# Shaping a minibinder against a Corynebacterium envelope stress protein

A methionine just short of the target's C-terminus marks this site, where flexible-looking loops meet a strand and a helix. The target is an Asp23/Gls24 family envelope stress response protein from Corynebacterium falsenii, or possibly one domain of it.

Target sequence: MTNPTRTGADAISAASLVKLVESIPGVAGMEAGVVSTLRAIDARIRRRNGDQRARYGLVIDHEQHLVTVEVSLNHGTRVLTVVEKIQHAIKDALRDALSDAATDYTVLVRVQSMS

Starting minibinder, 85 residues: VNLGVSGSLANLLWLLAEKPNEIYVVVRIRKKDFSEKVAEKLRTQIEKLLKRLEAGLVLADEKPTVEPDAEDSNYVIVEFPAKDA

Predicted structure:
């Protein structure tokens, strides 16, 4: 069941956002970065290991109103163009699911590598 | 290409974007290894990397911000503002 009993949030899940981001031209893939190397910086994500979707490079923190996305981009990609498209796509999906509450969310994009 | 593969750039961790058109190159480095001289060396190495990757980015002509790493105070987080090339 990809939509548990939660109202409003039913249409928003890390898995659905991962698919959305992977479809954006310039995105090579989404994987969690080298976790051991990045742990100290991941304090801003504040996710525990109870959400397995954190390992796919995307975490939704509804309490902090924060979506964190880790991506790899294709070589030669204009980074700011793709990052803006990622942020807008996620904000649009959040608005579809959460209406006006979506305006409280921040989308943080981390580029782990370029290939 | 892995962003953190060379010596001092082994601590180059990611590009971070929080707001539209606001992006940083973030480096985590041991506090004892960091100095203003190292910051200038990092700037040069980052600019070469960004060109090699054809990322469409250059570093802004601003001093980086330096803050203690929240997880381990033996490290600092150095953020170099970046902008469209």
């Amino acid at each position: 069941m990809t939509n548990p009993t939660r109202t409003g949030a039913d249409a928003i899940s890390a898995a659905s956002l991962v698919k959305l981001v992977e479809s954006i031209p310039g995105v090579a893939g989404m994987e969690a970065g080298v976790v051991s190397t990045l742990r100290a910086i991941d304090a801003r994500i504040r996710r525990r290991n109870g959400d397995q979707r954190a390992r796919y490079g995307l975490v939704i923190d509804h309490e902090q109103h924060l979506v964190t996305v880790e991506v790899s981009l294709n070589h030669g990609t204009r980074v700011l163009t793709v990052v803006e498209k990622i942020q807008h796509a996620i904000k649009d999906a959040l608005r579809d699911a959460l209406s006006d509450a979506a305006t409280d969310y921040t989308v943080l994009v981390r580029v782990q590598s370029m290939s | 290409v892995n962003l953190g593969v060379s010596g001092s750039l082994a601590n180059l961790l990611w590009l971070l974007a929080e707001k539209p058109n606001e992006i940083y190159v973030v480096v985590r480095i041991r506090k004892k290894d960091f100095s203003e001289k190292v910051a200038e060396k990092l700037r040069t190495q980052i600019e070469k990397l960004l060109k090699r990757l054809e990322a469409g980015l250059v570093l802004a002509d601003e001093k980086p911000t330096v803050e203690p790493d929240a997880e381990d105070s033996n490290y600092v987080i150095v953020e170099f503002p970046a902008k469209d090339a």

All structures and binding outcomes here are computed, and none has been measured in the laboratory. Each step mutates the binder and compares it with the baseline, the best design up to that point.

## 1. What does A17M do in the binder's first strand?

A17M is predicted to be deleterious, so the starting design remains the baseline. The alanine makes a backbone hydrogen bond with target V109, whereas methionine only grazes target Q87 and V107. The binder shifts, and L15 loses its backbone bond to target V111. The longer side chain may not fit where the strands pair.

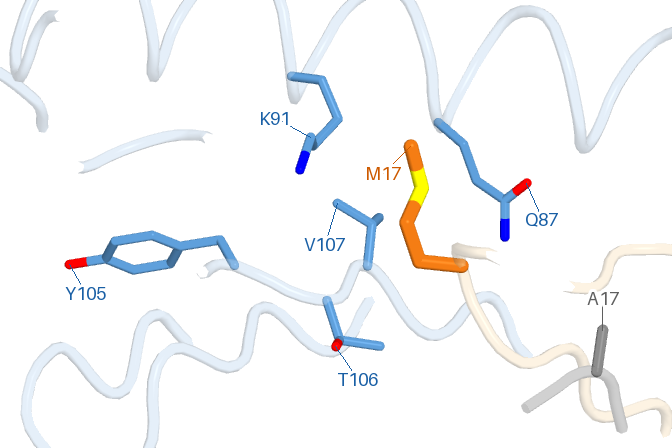
A17M near target Q87 and V107, with the old binder laid onto the new pose, the old side chain gray, the new one orange and target residues blue. The close-ups each come from a single predicted structure, whose polar contacts are dashed; a bond that most other predictions lack is treated as absent in the text.

## 2. How does L15I fare on the same strand?

The modelled interface improves, and L15I enters the baseline. Both side chains rest against target V79 and V111, and the backbone bond to V111 persists. Unchanged contacts cannot explain the gain, although isoleucine's β-branched shape generally suits strands.

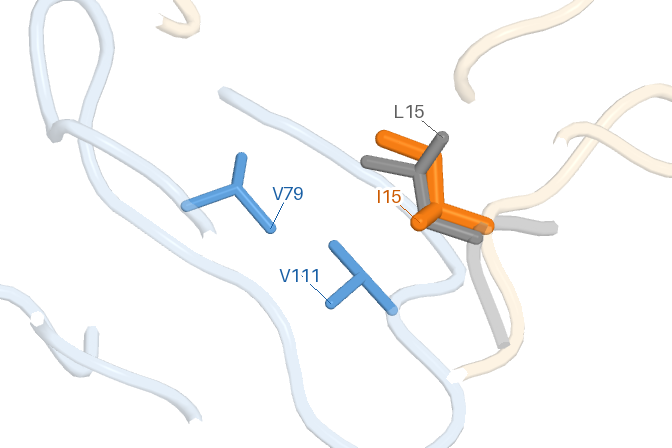
L15I with target V79 and V111.

## 3. What follows from G56E in a binder loop?

G56E is predicted to be severely damaging and is dropped. Glycine lies in light contact with target R78, so an acid might seem a natural partner, yet the variant cannot be placed reliably on the target. The loop may need glycine's small size or its unusual backbone freedom.

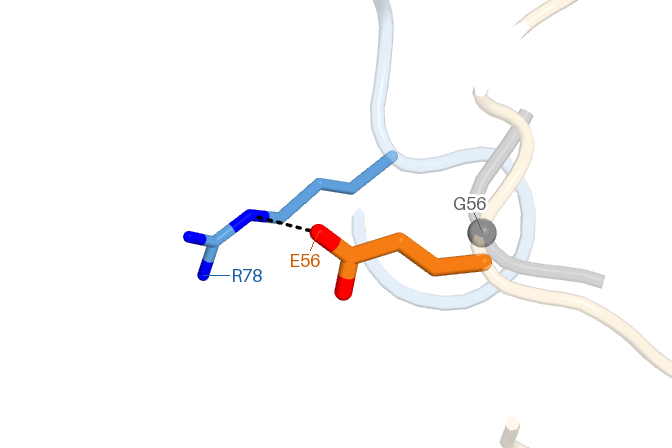
G56E with target R78.

## 4. What happens with L3E/R52Y/L53I/D69T?

This set underperforms badly in silico and is discarded. Binder L3 lies along target V111 through M114, while glutamate finds no lasting contact. In the binder's helix, Y52 loses the arginine's hydrogen bond with target H75, though I53 keeps the bond to G76 and the contact with M114. T69 gives up a faint contact with target A40. The pose also shifts, and no single mutation can be blamed.

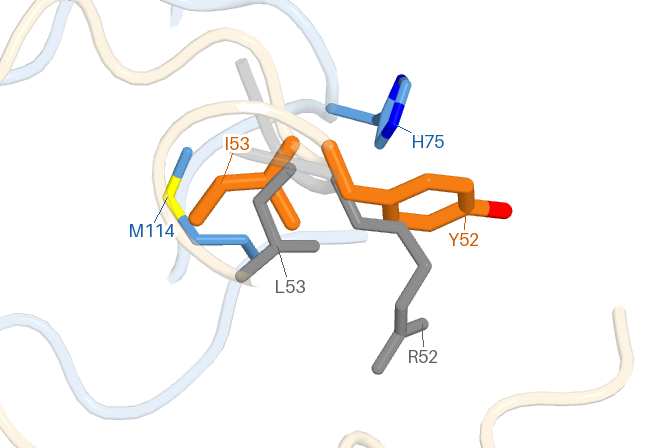
L53I and R52Y with target H75 and M114.

## 5. What is the effect of D84H near the binder's C-terminus?

The modelled interface deteriorates sharply, and the baseline keeps D84. The aspartate forms a salt bridge with target R78 and leans against L80. With histidine, no dependable binding arrangement emerges. Histidine is bulkier and mostly uncharged, so losing the arginine's negative partner is a plausible cause.

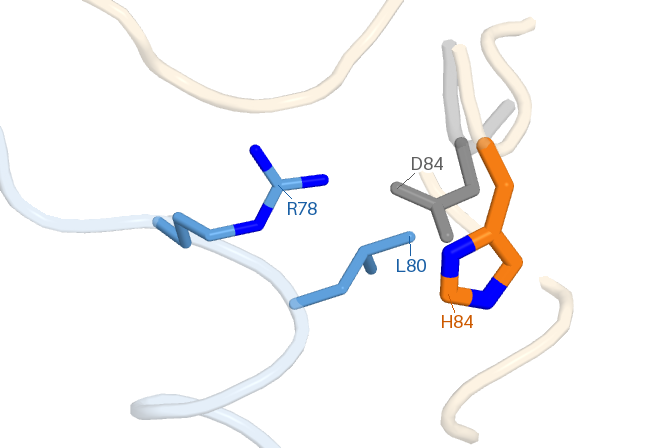
D84H with target R78 and L80.

## 6. How does R28E/L53A/E54Q/E79D compare?

The combination is predicted to be highly deleterious and is not kept. In the baseline, binder L53 touches target M114 and bonds to the G76 backbone, E54 rests against target H75, and E79 pairs with target R44. Binder R28 has no stable partner. The variant's position is too uncertain to read new contacts. Trimming the leucine or shortening the acid could matter, but neither is tested alone.

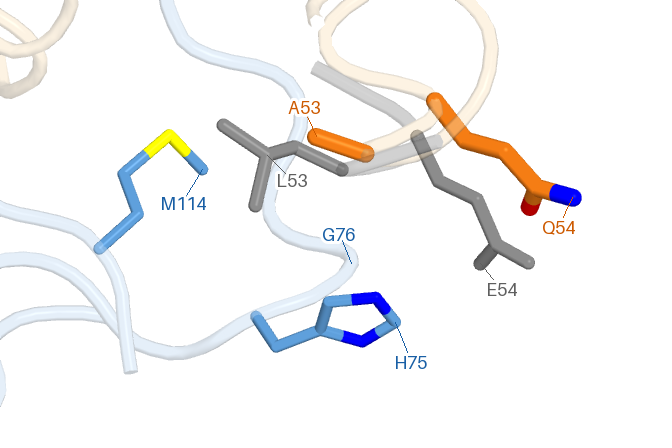
L53A and E54Q with target H75, G76 and M114, the variant laid onto the earlier pose.

## 7. What does L16E bring to the first strand?

L16E is predicted to be beneficial and joins the baseline. Leucine lies against target L108 and R110. Glutamate keeps those contacts and adds salt bridges with target R110 and R39, so its charge probably suits this basic patch. Elsewhere, binder L12 and W14 reach target V34 and V35 respectively, while binder E18 loses its salt bridge with R44 and moves from L108 toward T106.

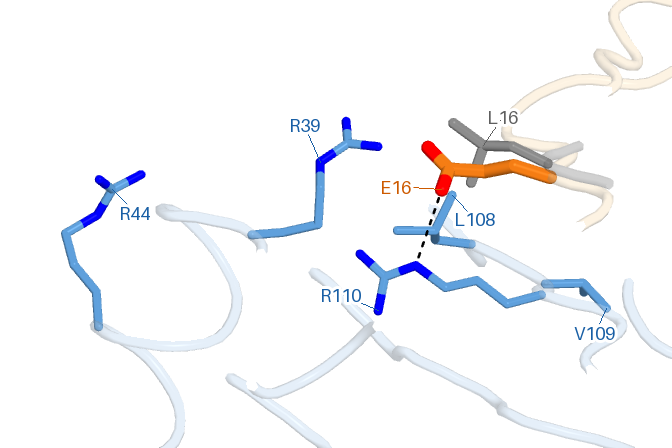
L16E with target R39, L108 and R110.

## 8. What comes of K19R in the loop after that strand?

K19R is predicted to be neutral, and lysine stays. Either side chain merely brushes target Q87, so trading one long, positive residue for another appears to change little.

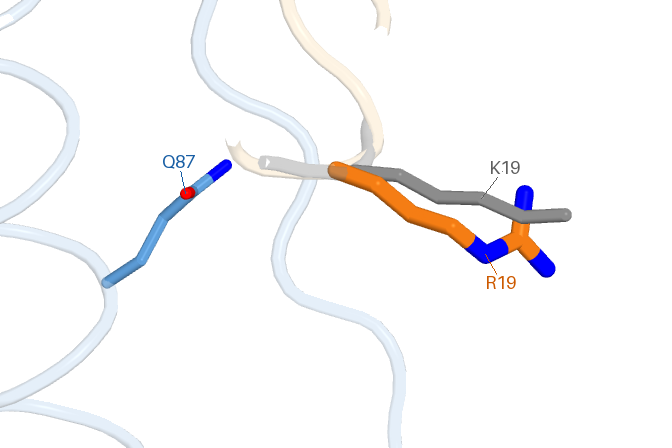
K19R with target Q87.

## 9. What does E54S do just past the binder's helix?

The mutation is predicted to be tolerated, without a gain that would change the baseline. Glutamate rests against target H75, whereas serine only skims G76 and T77. Binder E71 also loses contact with target L38. Neither lost contact seems essential.

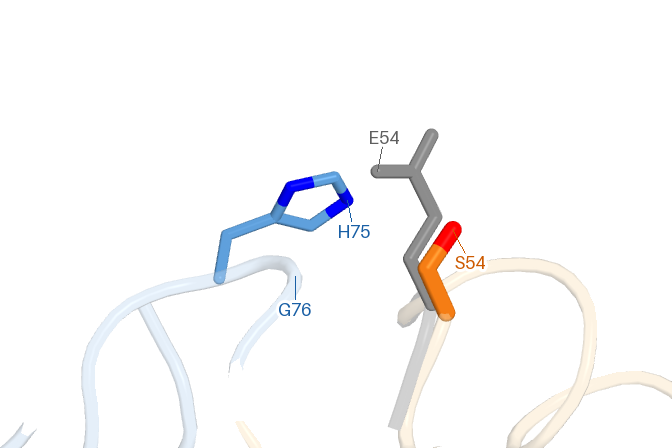
E54S with target H75 and G76.

## 10. Where does L12P/E16A/R28Q/D69E leave the design?

It underperforms in silico, and the baseline stands. Alanine at binder position 16 gives up the salt bridges with target R39 and R110. P12 loses target V34, Q28 loses target L38, and position 69 trades a faint contact with L38 for one with A40. Removing the glutamate is a reasonable suspect given step 7, but the other mutations could contribute.

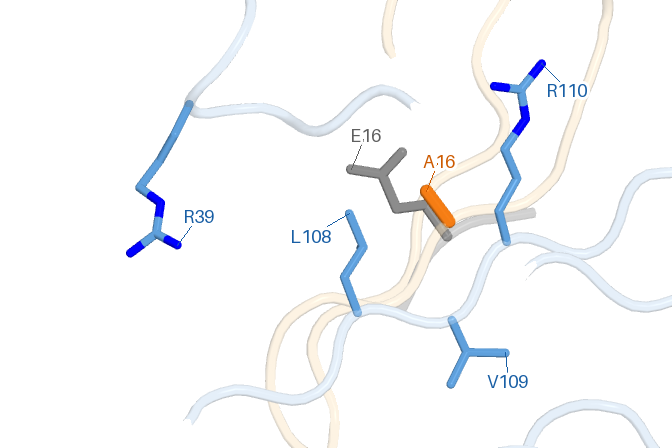
E16A with target R39, L108 and R110.

## 11. How does L12Q fare in the loop before the first strand?

L12Q outperforms the baseline in silico and is carried forward. Leucine sits against target V34, while glutamine only just reaches V35. The contacts do not account for the gain. A polar residue may simply be more comfortable at this edge of the interface.

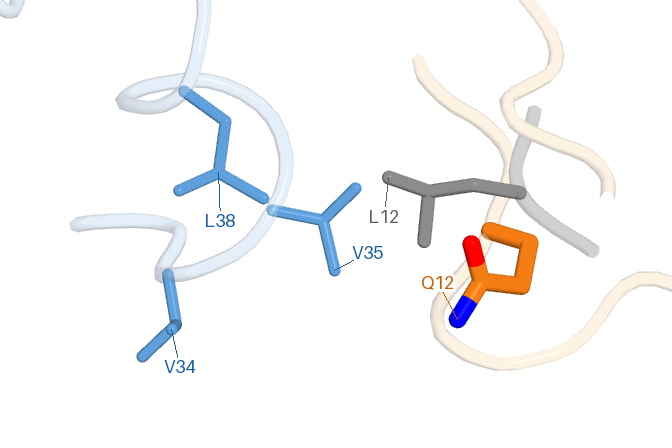
L12Q with target V34, V35 and L38.

## 12. What is the effect of Q45L in the binder's helix?

The modelled interface is essentially unchanged, so Q45 is retained. Neither residue has a lasting contact with the target. Binder E71 gains a contact with target V35 and a salt bridge with R39, but these bring no clear predicted benefit.

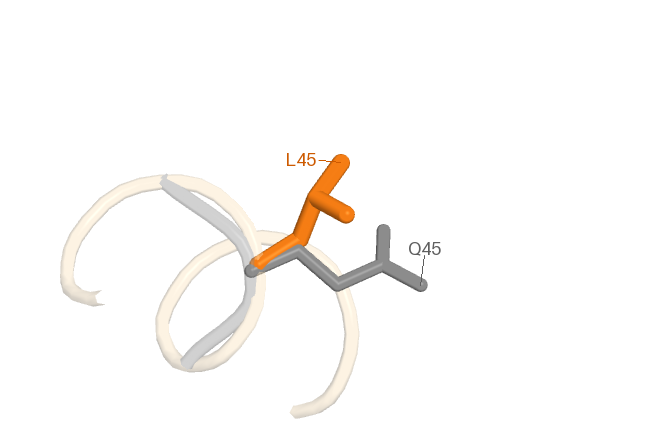
Q45L, with no target residue close enough to draw.

## 13. What happens with E16V/A17L/K19H/L53F?

The modelled interface deteriorates greatly, and the set is dropped. Binder V16 touches target L38 and L108 but cannot make the glutamate's salt bridges. L17 reaches target L80 and V83 and keeps the backbone bond to V109, while losing alanine's bond to Q87. H19 remains peripheral, and F53 preserves leucine's contacts. The lost charge and a larger residue 17 echo earlier steps, though their effects cannot be separated here.

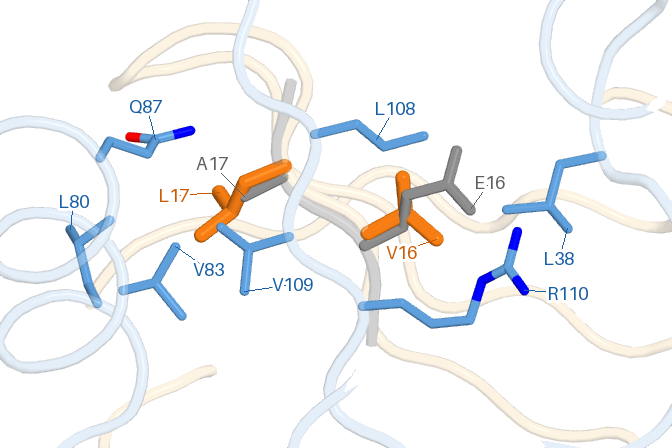
A17L and E16V with target L38, L80, V83, Q87, L108 and R110.

## 14. What does W14D do at the start of the first strand?

W14D is predicted to be strongly damaging, so tryptophan stays. Its broad ring covers target V35, S36, R110 and Q112. Aspartate offers only a salt bridge with R110, and binder E16 loses contact with target L108. The new charge pair apparently cannot replace the surface that the ring buries.

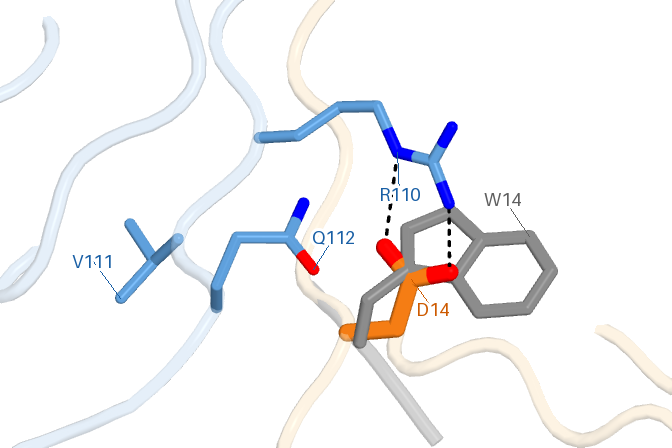
W14D with target R110, V111 and Q112, the old binder laid onto the new pose.

## 15. How does L3F/E18P/N21G/E54G compare?

These loop mutations are predicted to be advantageous together, and all enter the baseline. Binder L3 by now only grazes target Q112 and S113, whereas phenylalanine lies along V111 through M114. P18 makes lighter contact with target T106 and L108 than glutamate does, and neighbouring P20 settles against target Q87. G21 comes just within reach of target E84, and G54 trades H75 for faint contacts with G76 through R78. Proline and glycine may reshape the loops favorably, but this step isolates no mutation.

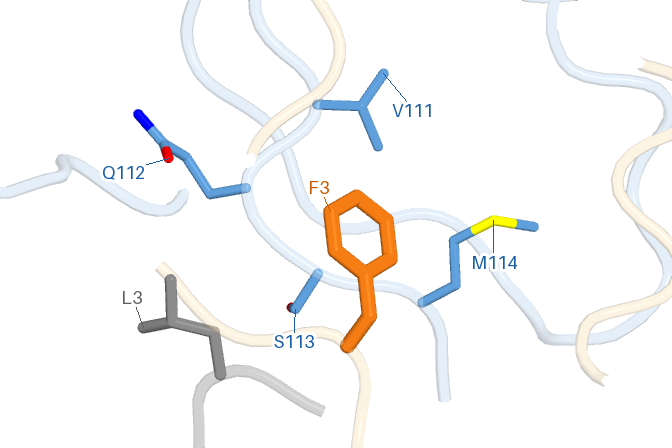
L3F with target V111, Q112, S113 and M114, the old binder laid onto the new pose.

## 16. What follows from I15M in the first strand?

I15M is predicted to be neutral, and isoleucine is kept. Methionine meets the same target residues, V79 and V111, and preserves the backbone bond, while binder G21 gains a hydrogen bond with target E84. Since unbranched methionine does about as well, branching alone is unlikely to explain step 2.

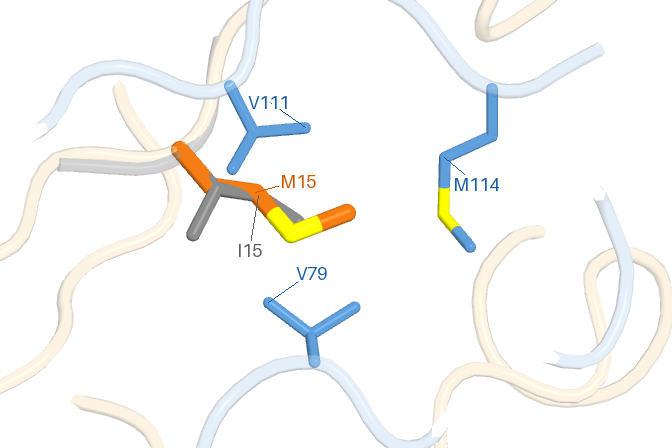
I15M with target V79, V111 and M114.

## 17. What does F3A do near the binder's N-terminus?

F3A is predicted to be tolerated, and the baseline remains as it is. Alanine loses the ring's contacts with target V111 through M114 at no clear cost. This suggests that the gain in step 15 owes more to the other mutations than to phenylalanine.

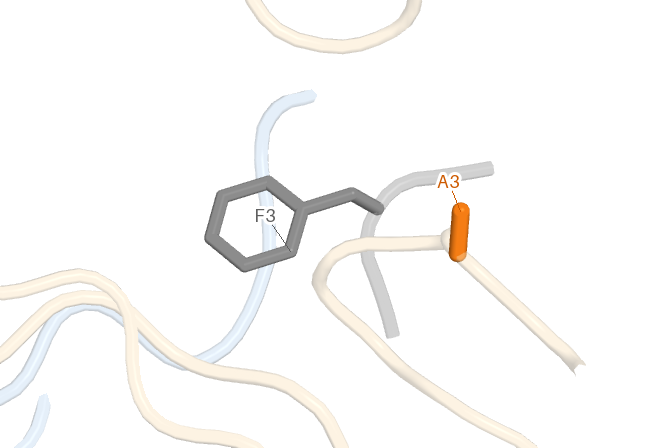
F3A, with the old binder laid onto the new pose and no target residue close enough to draw.

## What does this target want from a binder?

The best design comes from step 15 and carries L3F/L12Q/L15I/L16E/E18P/N21G/E54G. It far outperforms the start in silico, and its interface is modelled with confidence.

Final sequence: VNFGVSGSLANQLWIEAPKPGEIYVVVRIRKKDFSEKVAEKLRTQIEKLLKRLGAGLVLADEKPTVEPDAEDSNYVIVEFPAKDA

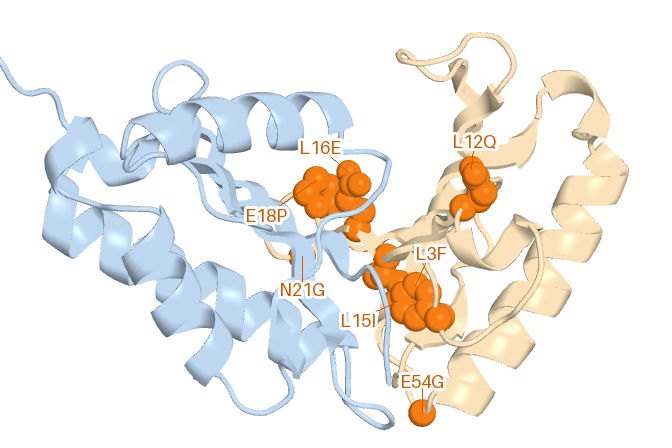
The final complex, with the target pale blue, the binder pale orange and side chains that differ from the start as orange spheres.

The predictions favor a binder strand that pairs backbone to backbone with target V109 and V111. Along it, they favor a broad ring at position 14 against target R110 and Q112, isoleucine or methionine at 15 against V79 and V111, glutamate at 16 beside R110, and a small alanine at 17.

Around the target's H75 to L80 stretch, the favored design makes backbone-directed bonds through binder R52, L53 and A55, with L53 and A55 also touching target M114. Binder I23 and L57 supply hydrophobic contacts to target L80 and V79 respectively. The predictions also favor glycine at binder position 56 and aspartate at 84, opposite target R78.

Binder positions 3, 19, 45 and 54 accept the single substitutions tried. The models argue against adding bulk at 17 or 56, removing the acid at 16 or 84, and trading the tryptophan at 14 for a small charged residue.